# Substitutions in a minibinder against a bacterial DUF433 domain-containing protein

The target was a bacterial DUF433 domain-containing protein.

Target sequence: MSYQDIITIEPDKRGGKPCIRRMRITVYDVLGWLASGMSYAEILEDFPELTEDDIRACLEFAADREHRLVATVGAA

Starting binder sequence: PNRQEARDALEKYFKEQEATPLARQRIFRILDSIIASLEEMFENIIENSSSEEDKEEYRELFKQNVVDLYANRKIIPALIREFEKLRAQQ

The two are predicted to dock like this:
Amino acid sequence: MSYQDIITIEPDKRGGKPCIRRMRITVYDVLGWLASGMSYAEILEDFPELTEDDIRACLEFAADREHRLVATVGAA
Amino acid sequence: PNRQEARDALEKYFKEQEATPLARQRIFRILDSIIASLEEMFENIIENSSSEEDKEEYRELFKQNVVDLYANRKIIPALIREFEKLRAQQ
């Protein structure tokens, strides 16, 4: 449940989509960047307010609890 | 639309994009995992709400989030392209 320390849901922000902390960056934004082939370093360079823990929380949010399928797509 | 209608629309989208059965299966597993995480977060929020009006609002917001997930045309096309690359590599 470590992603619950980082990922928040606010009903009036981004339509209640899961966001990284109180930012307007959604989990789906991060997953989309990873799925497009961006590395952790590339994402963090473009969005320096993010941390590796933030990206990892998005992966945990989407991860198959028995298999880390999303992690193999964009693992660092 | 309800959850099933949104899911059916996504199935049609996969056919239009000629997604392989393997890519389709893998994408739905990711979406199911996301839905489970959404459900966990919304249930925690609902449990900690003090009013029935807020609880009902969060239940509806959860349903809308699932519908929006199935309709997300930003991450789904990117996932299809990634799995098509893997298929081309063997």

All structures were generated computationally, and every effect on binding was predicted from them rather than measured.

## R87E

The binder's Arg87, in helix 4, had no steady contact with the target. Replacing it with glutamate was computed to be favorable, and R87E was carried forward. Glu87 made no steady contact either, so the contacts did not explain the gain.

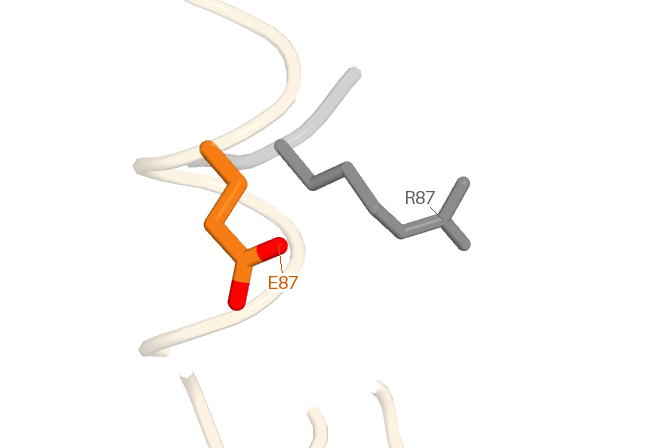
R87E with the old binder laid onto the new pose, the old side chain gray and the new one orange; target residues, blue in other close-ups, are too distant to be drawn. The close-ups each come from a single predicted structure, whose polar contacts are dashed; some don't hold up in repeat predictions, and the text doesn't count them.

## I34V

Ile34, in the binder's helix 2, rested against the target's Tyr28, Phe61 and Ala62. With valine there, the modelled interaction got weaker, and isoleucine stayed. Val34 reached the same residues, and binder Ser33 gained a hydrogen bond to the backbone of target Ala63. Valine is one carbon smaller and probably filled this hydrophobic site less completely.

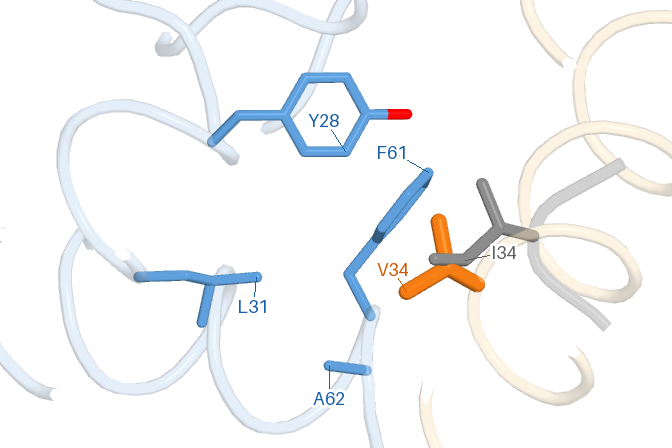
I34V beside target Tyr28, Leu31, Phe61 and Ala62.

## R29S

This variant put serine in place of binder Arg29 in helix 2. The arginine had formed a salt bridge with target Asp64 in the starting model, but in the best design so far it lay near the like-charged target Arg68. Predicted binding was about the same, and the substitution was not adopted. Ser29 had no steady target contact. Any attraction and repulsion felt by the arginine may have been weak or roughly balanced.

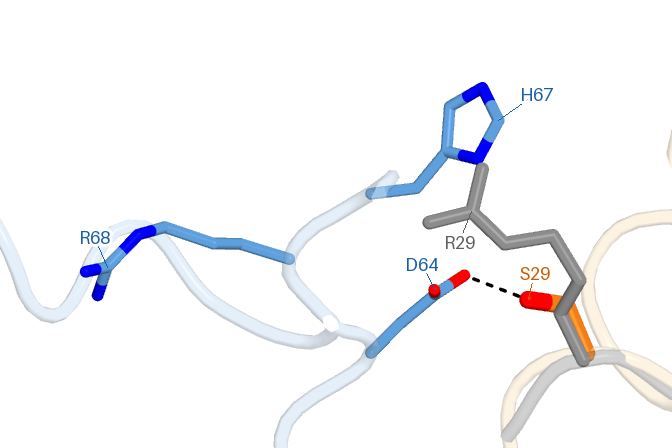
R29S with target Asp64, His67 and Arg68.

## I75L

In helix 4, binder Ile75 touched target Leu31. Its isomer leucine was predicted to stabilize the complex, and I75L joined R87E. Leu75 kept the contact with Leu31 and also reached target Tyr28, while the hydrogen bond from binder Asn65 moved from the backbone of target Gly15 to that of Gly16. Branching one carbon farther from the main chain probably let the same hydrophobic volume fit the surface better.

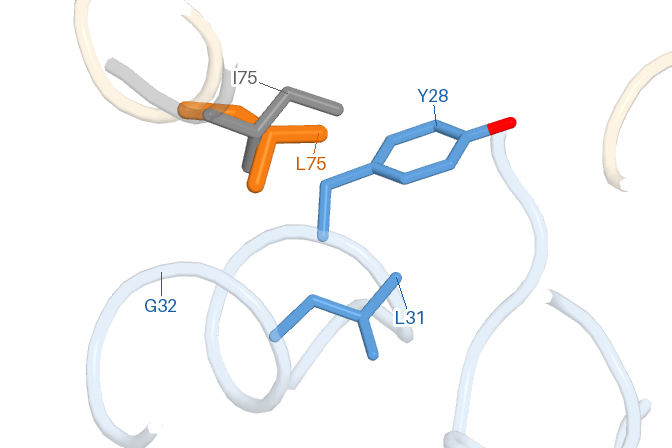
I75L next to target Tyr28, Leu31 and Gly32.

## F83V

Binder Phe83, also in helix 4, had no consistent target contact at this stage. Valine left the modelled interaction essentially unchanged, so phenylalanine was retained. Val83 likewise found no steady partner, suggesting that the ring had contributed little to this interface.

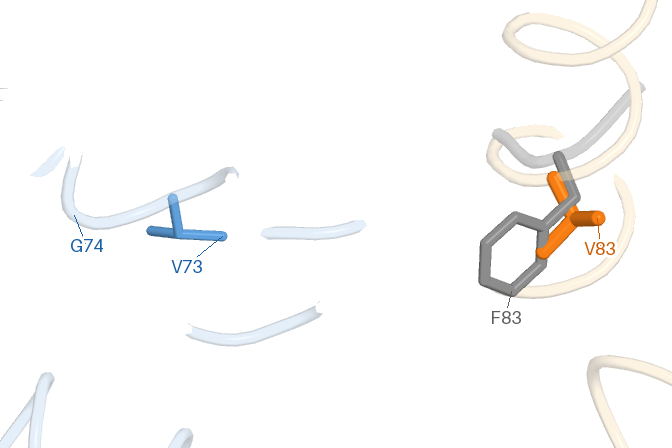
F83V with target Val73 and Gly74.

## L38A

Leu38, in the binder's helix 2, lay against target Pro18 and Phe61. The alanine variant underperformed the best design so far in silico and was dropped. Ala38 only grazed Phe61, and binder Leu75 lost contact with target Tyr28. Binder Ser37 gained a hydrogen bond to target Tyr3, while binder Asn65 met target Lys17 and shifted its hydrogen bond back to Gly15. These adjustments apparently could not replace the nonpolar surface that leucine had buried.

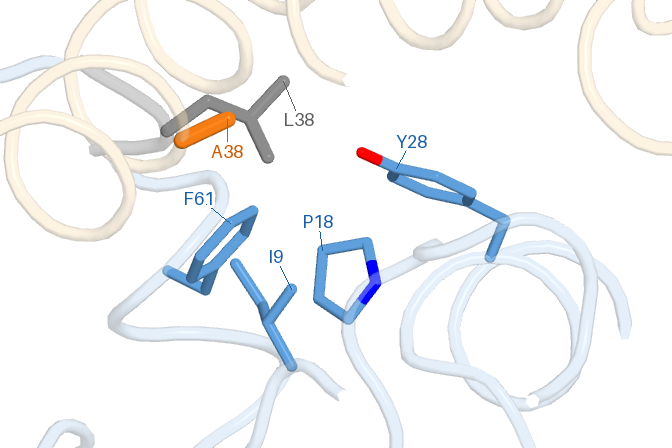
L38A among target Ile9, Pro18, Tyr28 and Phe61.

## I45Q

Farther along helix 2, binder Ile45 made a hydrophobic contact with target Ile9. Glutamine was computed to be about neutral and was not kept. Gln45 had no steady contact, but binder Glu40 gained a salt bridge with target Arg65, and binder Asn44 a hydrogen bond to target Gln4. Binder Asn65 again switched from target Gly16 to Gly15. Either the lost contact mattered little or the new polar ones offset it.

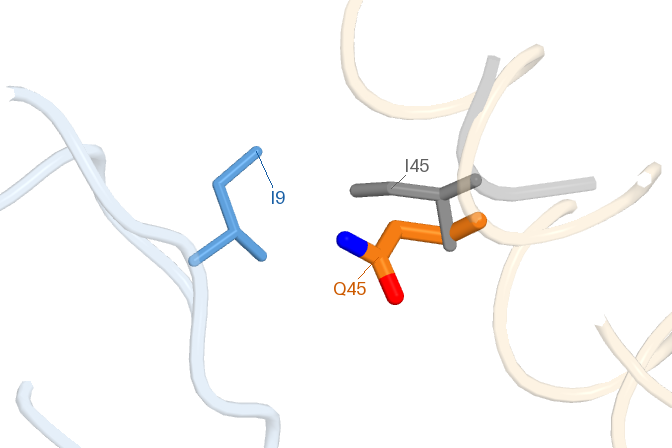
I45Q alongside target Ile9.

## L61W

The binder's Leu61, in helix 3, sat against Pro11 and Gly16 in a target loop. Tryptophan was predicted to destabilize the complex severely, and leucine stayed. The variant could not be placed on the target with confidence, so its contacts were uncertain. One plausible explanation is that the close approach to this loop left no room for an indole ring.

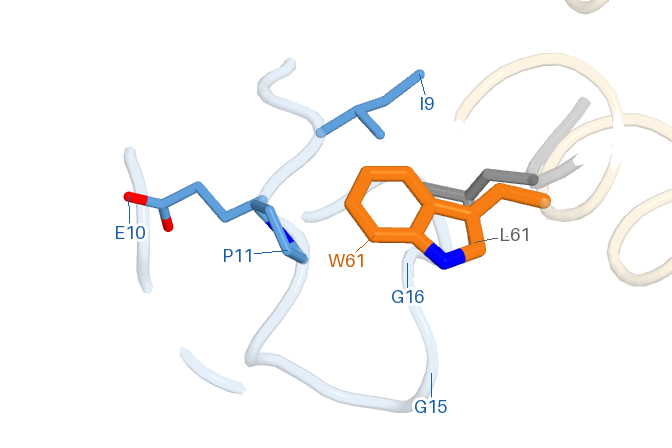
L61W with target Ile9, Glu10, Pro11, Gly15 and Gly16.

## E82F

Glu82, in the binder's helix 4, only brushed target Ala35. With phenylalanine in its place, the modelled interaction got stronger, and E82F was carried forward with R87E+I75L. Phe82 settled against target Ala35 and Val73, and binder Glu40 gained a salt bridge with target Arg65. The ring probably covered a nonpolar patch that had been poorly suited to a charged carboxylate.

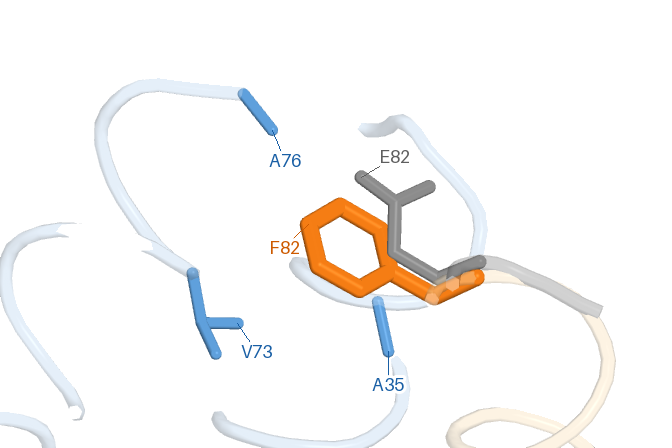
E82F near target Ala35, Val73 and Ala76.

## S33N

Binder Ser33, in helix 2, made glancing contact with the target from Phe61 through Asp64. The asparagine variant performed about as well in silico as the best design so far, which kept its serine. Asn33 leaned on target Ala62 and Ala63 and hydrogen-bonded to the Ala62 backbone. The cost of stripping water from the amide may have cancelled the value of these contacts.

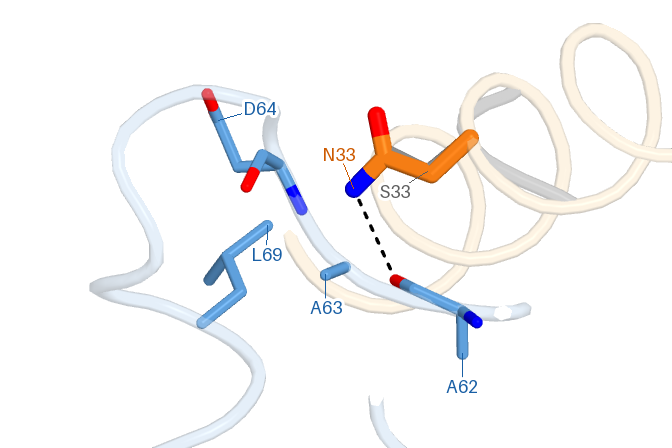
S33N beside target Ala62, Ala63, Asp64 and Leu69.

## I34W

Binder Ile34, still seated on target Tyr28, Phe61 and Ala62, was changed to tryptophan. The substitution was computed to be strongly unfavorable and was discarded. Trp34 kept those partners, reached target Leu31 and hydrogen-bonded to the Ala62 backbone. However, binder Leu75 lost its contact with Leu31, and binder Ser37 no longer rested on target Tyr3. The large ring probably gained its contacts by displacing its neighbors. Together with I34V, this suggested a site closely matched to the size of isoleucine.

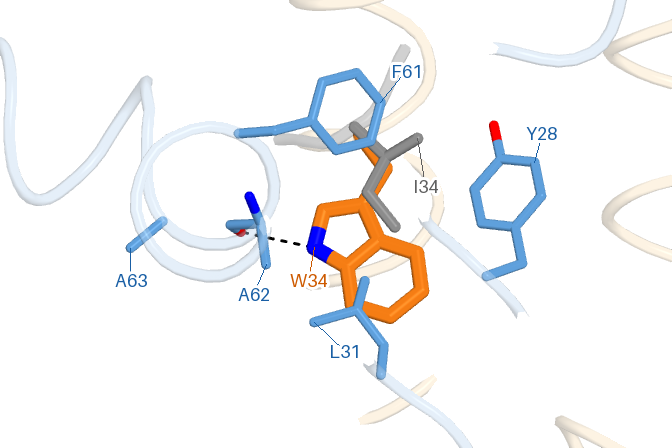
I34W among target Tyr28, Leu31, Phe61, Ala62 and Ala63.

## R29S on R87E+I75L+E82F

Serine replaced binder Arg29 again, now in a design where the arginine had no steady target contact. The change was expected neither to help nor to hurt appreciably, and arginine remained. Ser29 also lacked a steady partner, and binder Asp68 lost its packing against target Lys17. Similar results in both backgrounds suggested that the interface depended little on this arginine.

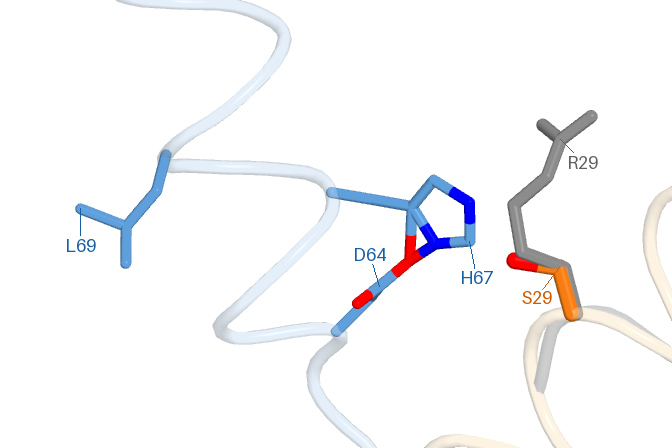
R29S with target Asp64, His67 and Leu69.

## N65D

In the best design so far, Asn65 in the binder's helix 3 hydrogen-bonded to the backbone of target Gly16. Aspartate made the modelled interaction much weaker and was rejected. Asp65 merely skimmed target Gly15, Gly16 and Lys17, although binder Phe82 gained a contact with target Thr72. Aspartate has nearly the shape of asparagine, but its charged side chain cannot donate a hydrogen bond. It probably left an unsatisfied negative charge near the loop's backbone carbonyls.

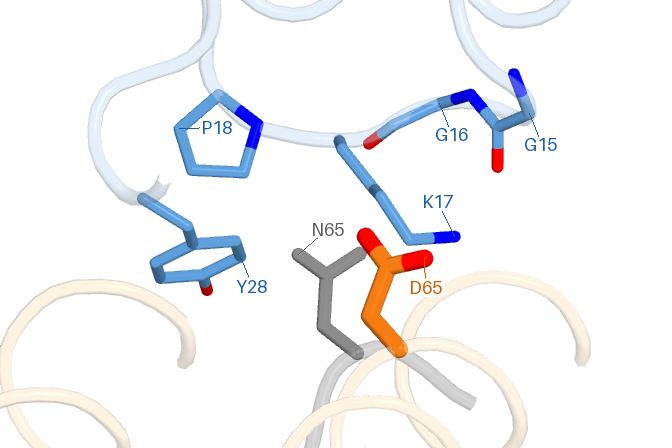
N65D with target Gly15, Gly16, Lys17, Pro18 and Tyr28.

## L75H

Binder Leu75, which touched target Tyr28 and Leu31, became histidine. This was expected to hurt binding greatly, so leucine was kept. His75 contacted target Tyr28 and Gly32 and hydrogen-bonded to the Tyr28 backbone, but no longer reached Leu31. Among other shifts, binder Ala78 and Leu79 met target Ala35, and binder Asp68 lost its packing against target Lys17. Both isoleucine and leucine had covered Leu31, and a flat, polar ring was probably a poor replacement for that aliphatic contact.

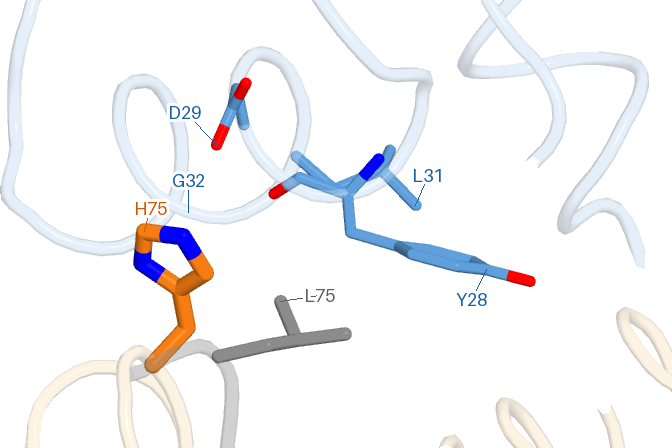
L75H next to target Tyr28, Asp29, Leu31 and Gly32.

## S37I

Ser37, in the binder's helix 2, nestled against target Tyr3 and Phe61 and hydrogen-bonded to the Phe61 backbone. The isoleucine variant underperformed in silico by a wide margin and was set aside. Ile37 touched both aromatic residues but had no hydroxyl for the hydrogen bond. Binder Glu40 also lost its hydrogen bonds to target Tyr3 and Gln4, and binder Met41 lost contact with Tyr3. The bulkier, branched side chain probably pushed this part of the helix away from the target.

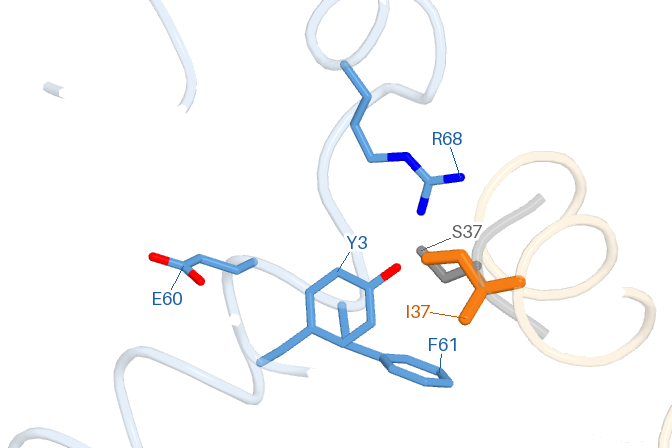
S37I among target Tyr3, Glu60, Phe61 and Arg68.

## E40L

Binder Glu40, in helix 2, hydrogen-bonded to target Tyr3 and Gln4 and formed a salt bridge with target Arg65. Leucine made little difference to the predicted stability of the complex and was not adopted. Leu40 had only marginal contact with those residues, while binder Ser37 gained a hydrogen bond to Tyr3. The glutamate's bonds may have been worth little in competition with water, or Ser37 may have compensated.

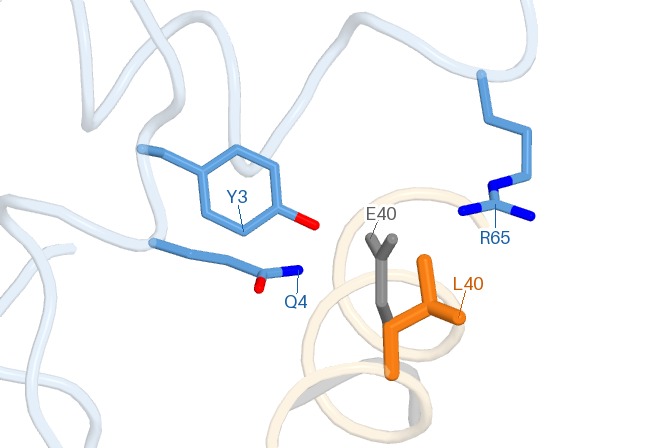
E40L beside target Tyr3, Gln4 and Arg65.

## F82Y

Binder Phe82 lay on target Ala35 and Val73. Adding a hydroxyl to make tyrosine was computed to be roughly neutral, and phenylalanine stayed. Tyr82 preserved those contacts, touched target Thr72 and hydrogen-bonded to its backbone. The ring common to both residues probably supplied most of the advantage over glutamate.

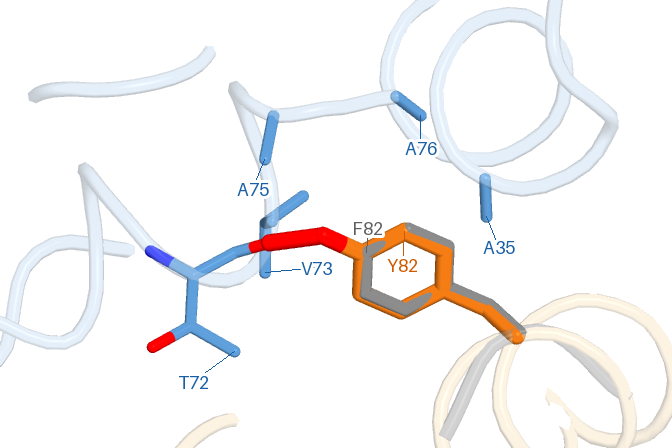
F82Y near target Ala35, Thr72, Val73, Ala75 and Ala76.

## N65Q

Binder Asn65, hydrogen-bonded to the backbone of target Gly16, was lengthened to glutamine. The modelled interaction held about steady, and asparagine was retained. Gln65 bonded to the backbones of target Gly15 and Lys17 and lay against Gly16 and Lys17, while binder Asp68 lost its packing against Lys17. Set beside N65D, this suggested that a neutral amide able to donate hydrogen bonds mattered more than its exact reach.

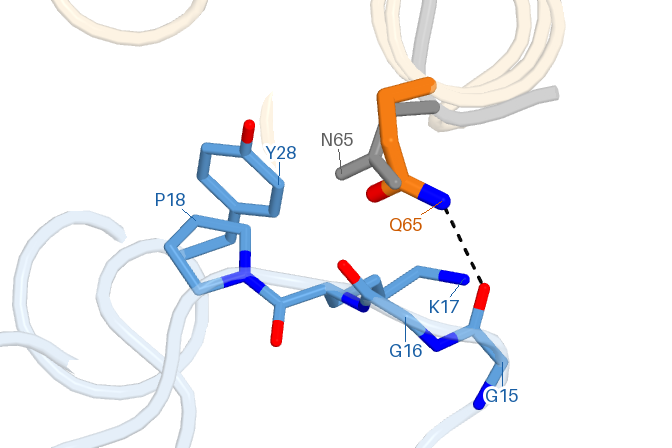
N65Q with target Gly15, Gly16, Lys17, Pro18 and Tyr28.

## I75L+E82F+R87E

The best design overall carried I75L+E82F+R87E. It far outperformed the starting design in silico, and its interface was predicted with confidence.

Final binder sequence: PNRQEARDALEKYFKEQEATPLARQRIFRILDSIIASLEEMFENIIENSSSEEDKEEYRELFKQNVVDLYANRKLIPALIRFFEKLEAQQ

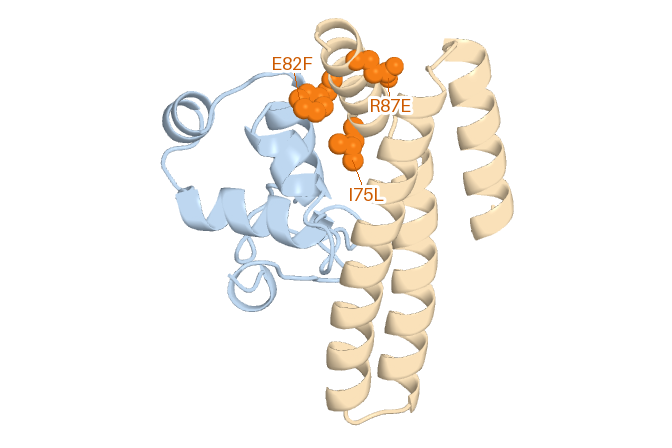
The whole final complex, with the target pale blue, the binder pale orange and the side chains of I75L+E82F+R87E as orange spheres.

## What the predictions favored

The predictions favored a closely fitted hydrophobic core over the target's Pro18, Tyr28, Leu31, Phe61 and Ala62. On the binder, this meant medium-sized aliphatic side chains: isoleucine at position 34 and leucine at 38 and 75. An aromatic ring at binder position 82, either phenylalanine or tyrosine, extended the coverage to target Ala35 and Val73.

Against the target's backbone, the models preferred a small hydrogen-bonding serine at binder position 37 and a neutral amide at 65, with leucine at 61 beside the target's Pro11 and Gly16. Binder Met41, Phe42, Tyr58 and Leu69 added nonpolar contacts, and binder Asp68 formed a salt bridge with target Lys17, but these positions were never varied. Binder positions 29, 33, 40, 45 and 83 tolerated the substitutions tried, although Phe83 touched target Val73 in the final model. Glutamate was preferred to arginine at binder position 87 for no evident structural reason.

The predictions argued against shrinking the binder's core residues at 34 or 38, adding bulk at 34, 37 or 61, placing histidine at 75, and introducing a negative charge at 65. Extra contacts or hydrogen bonds alone did not ensure stronger predicted binding, which appeared to depend more on side chains that matched their site in size and polarity without disturbing their neighbors.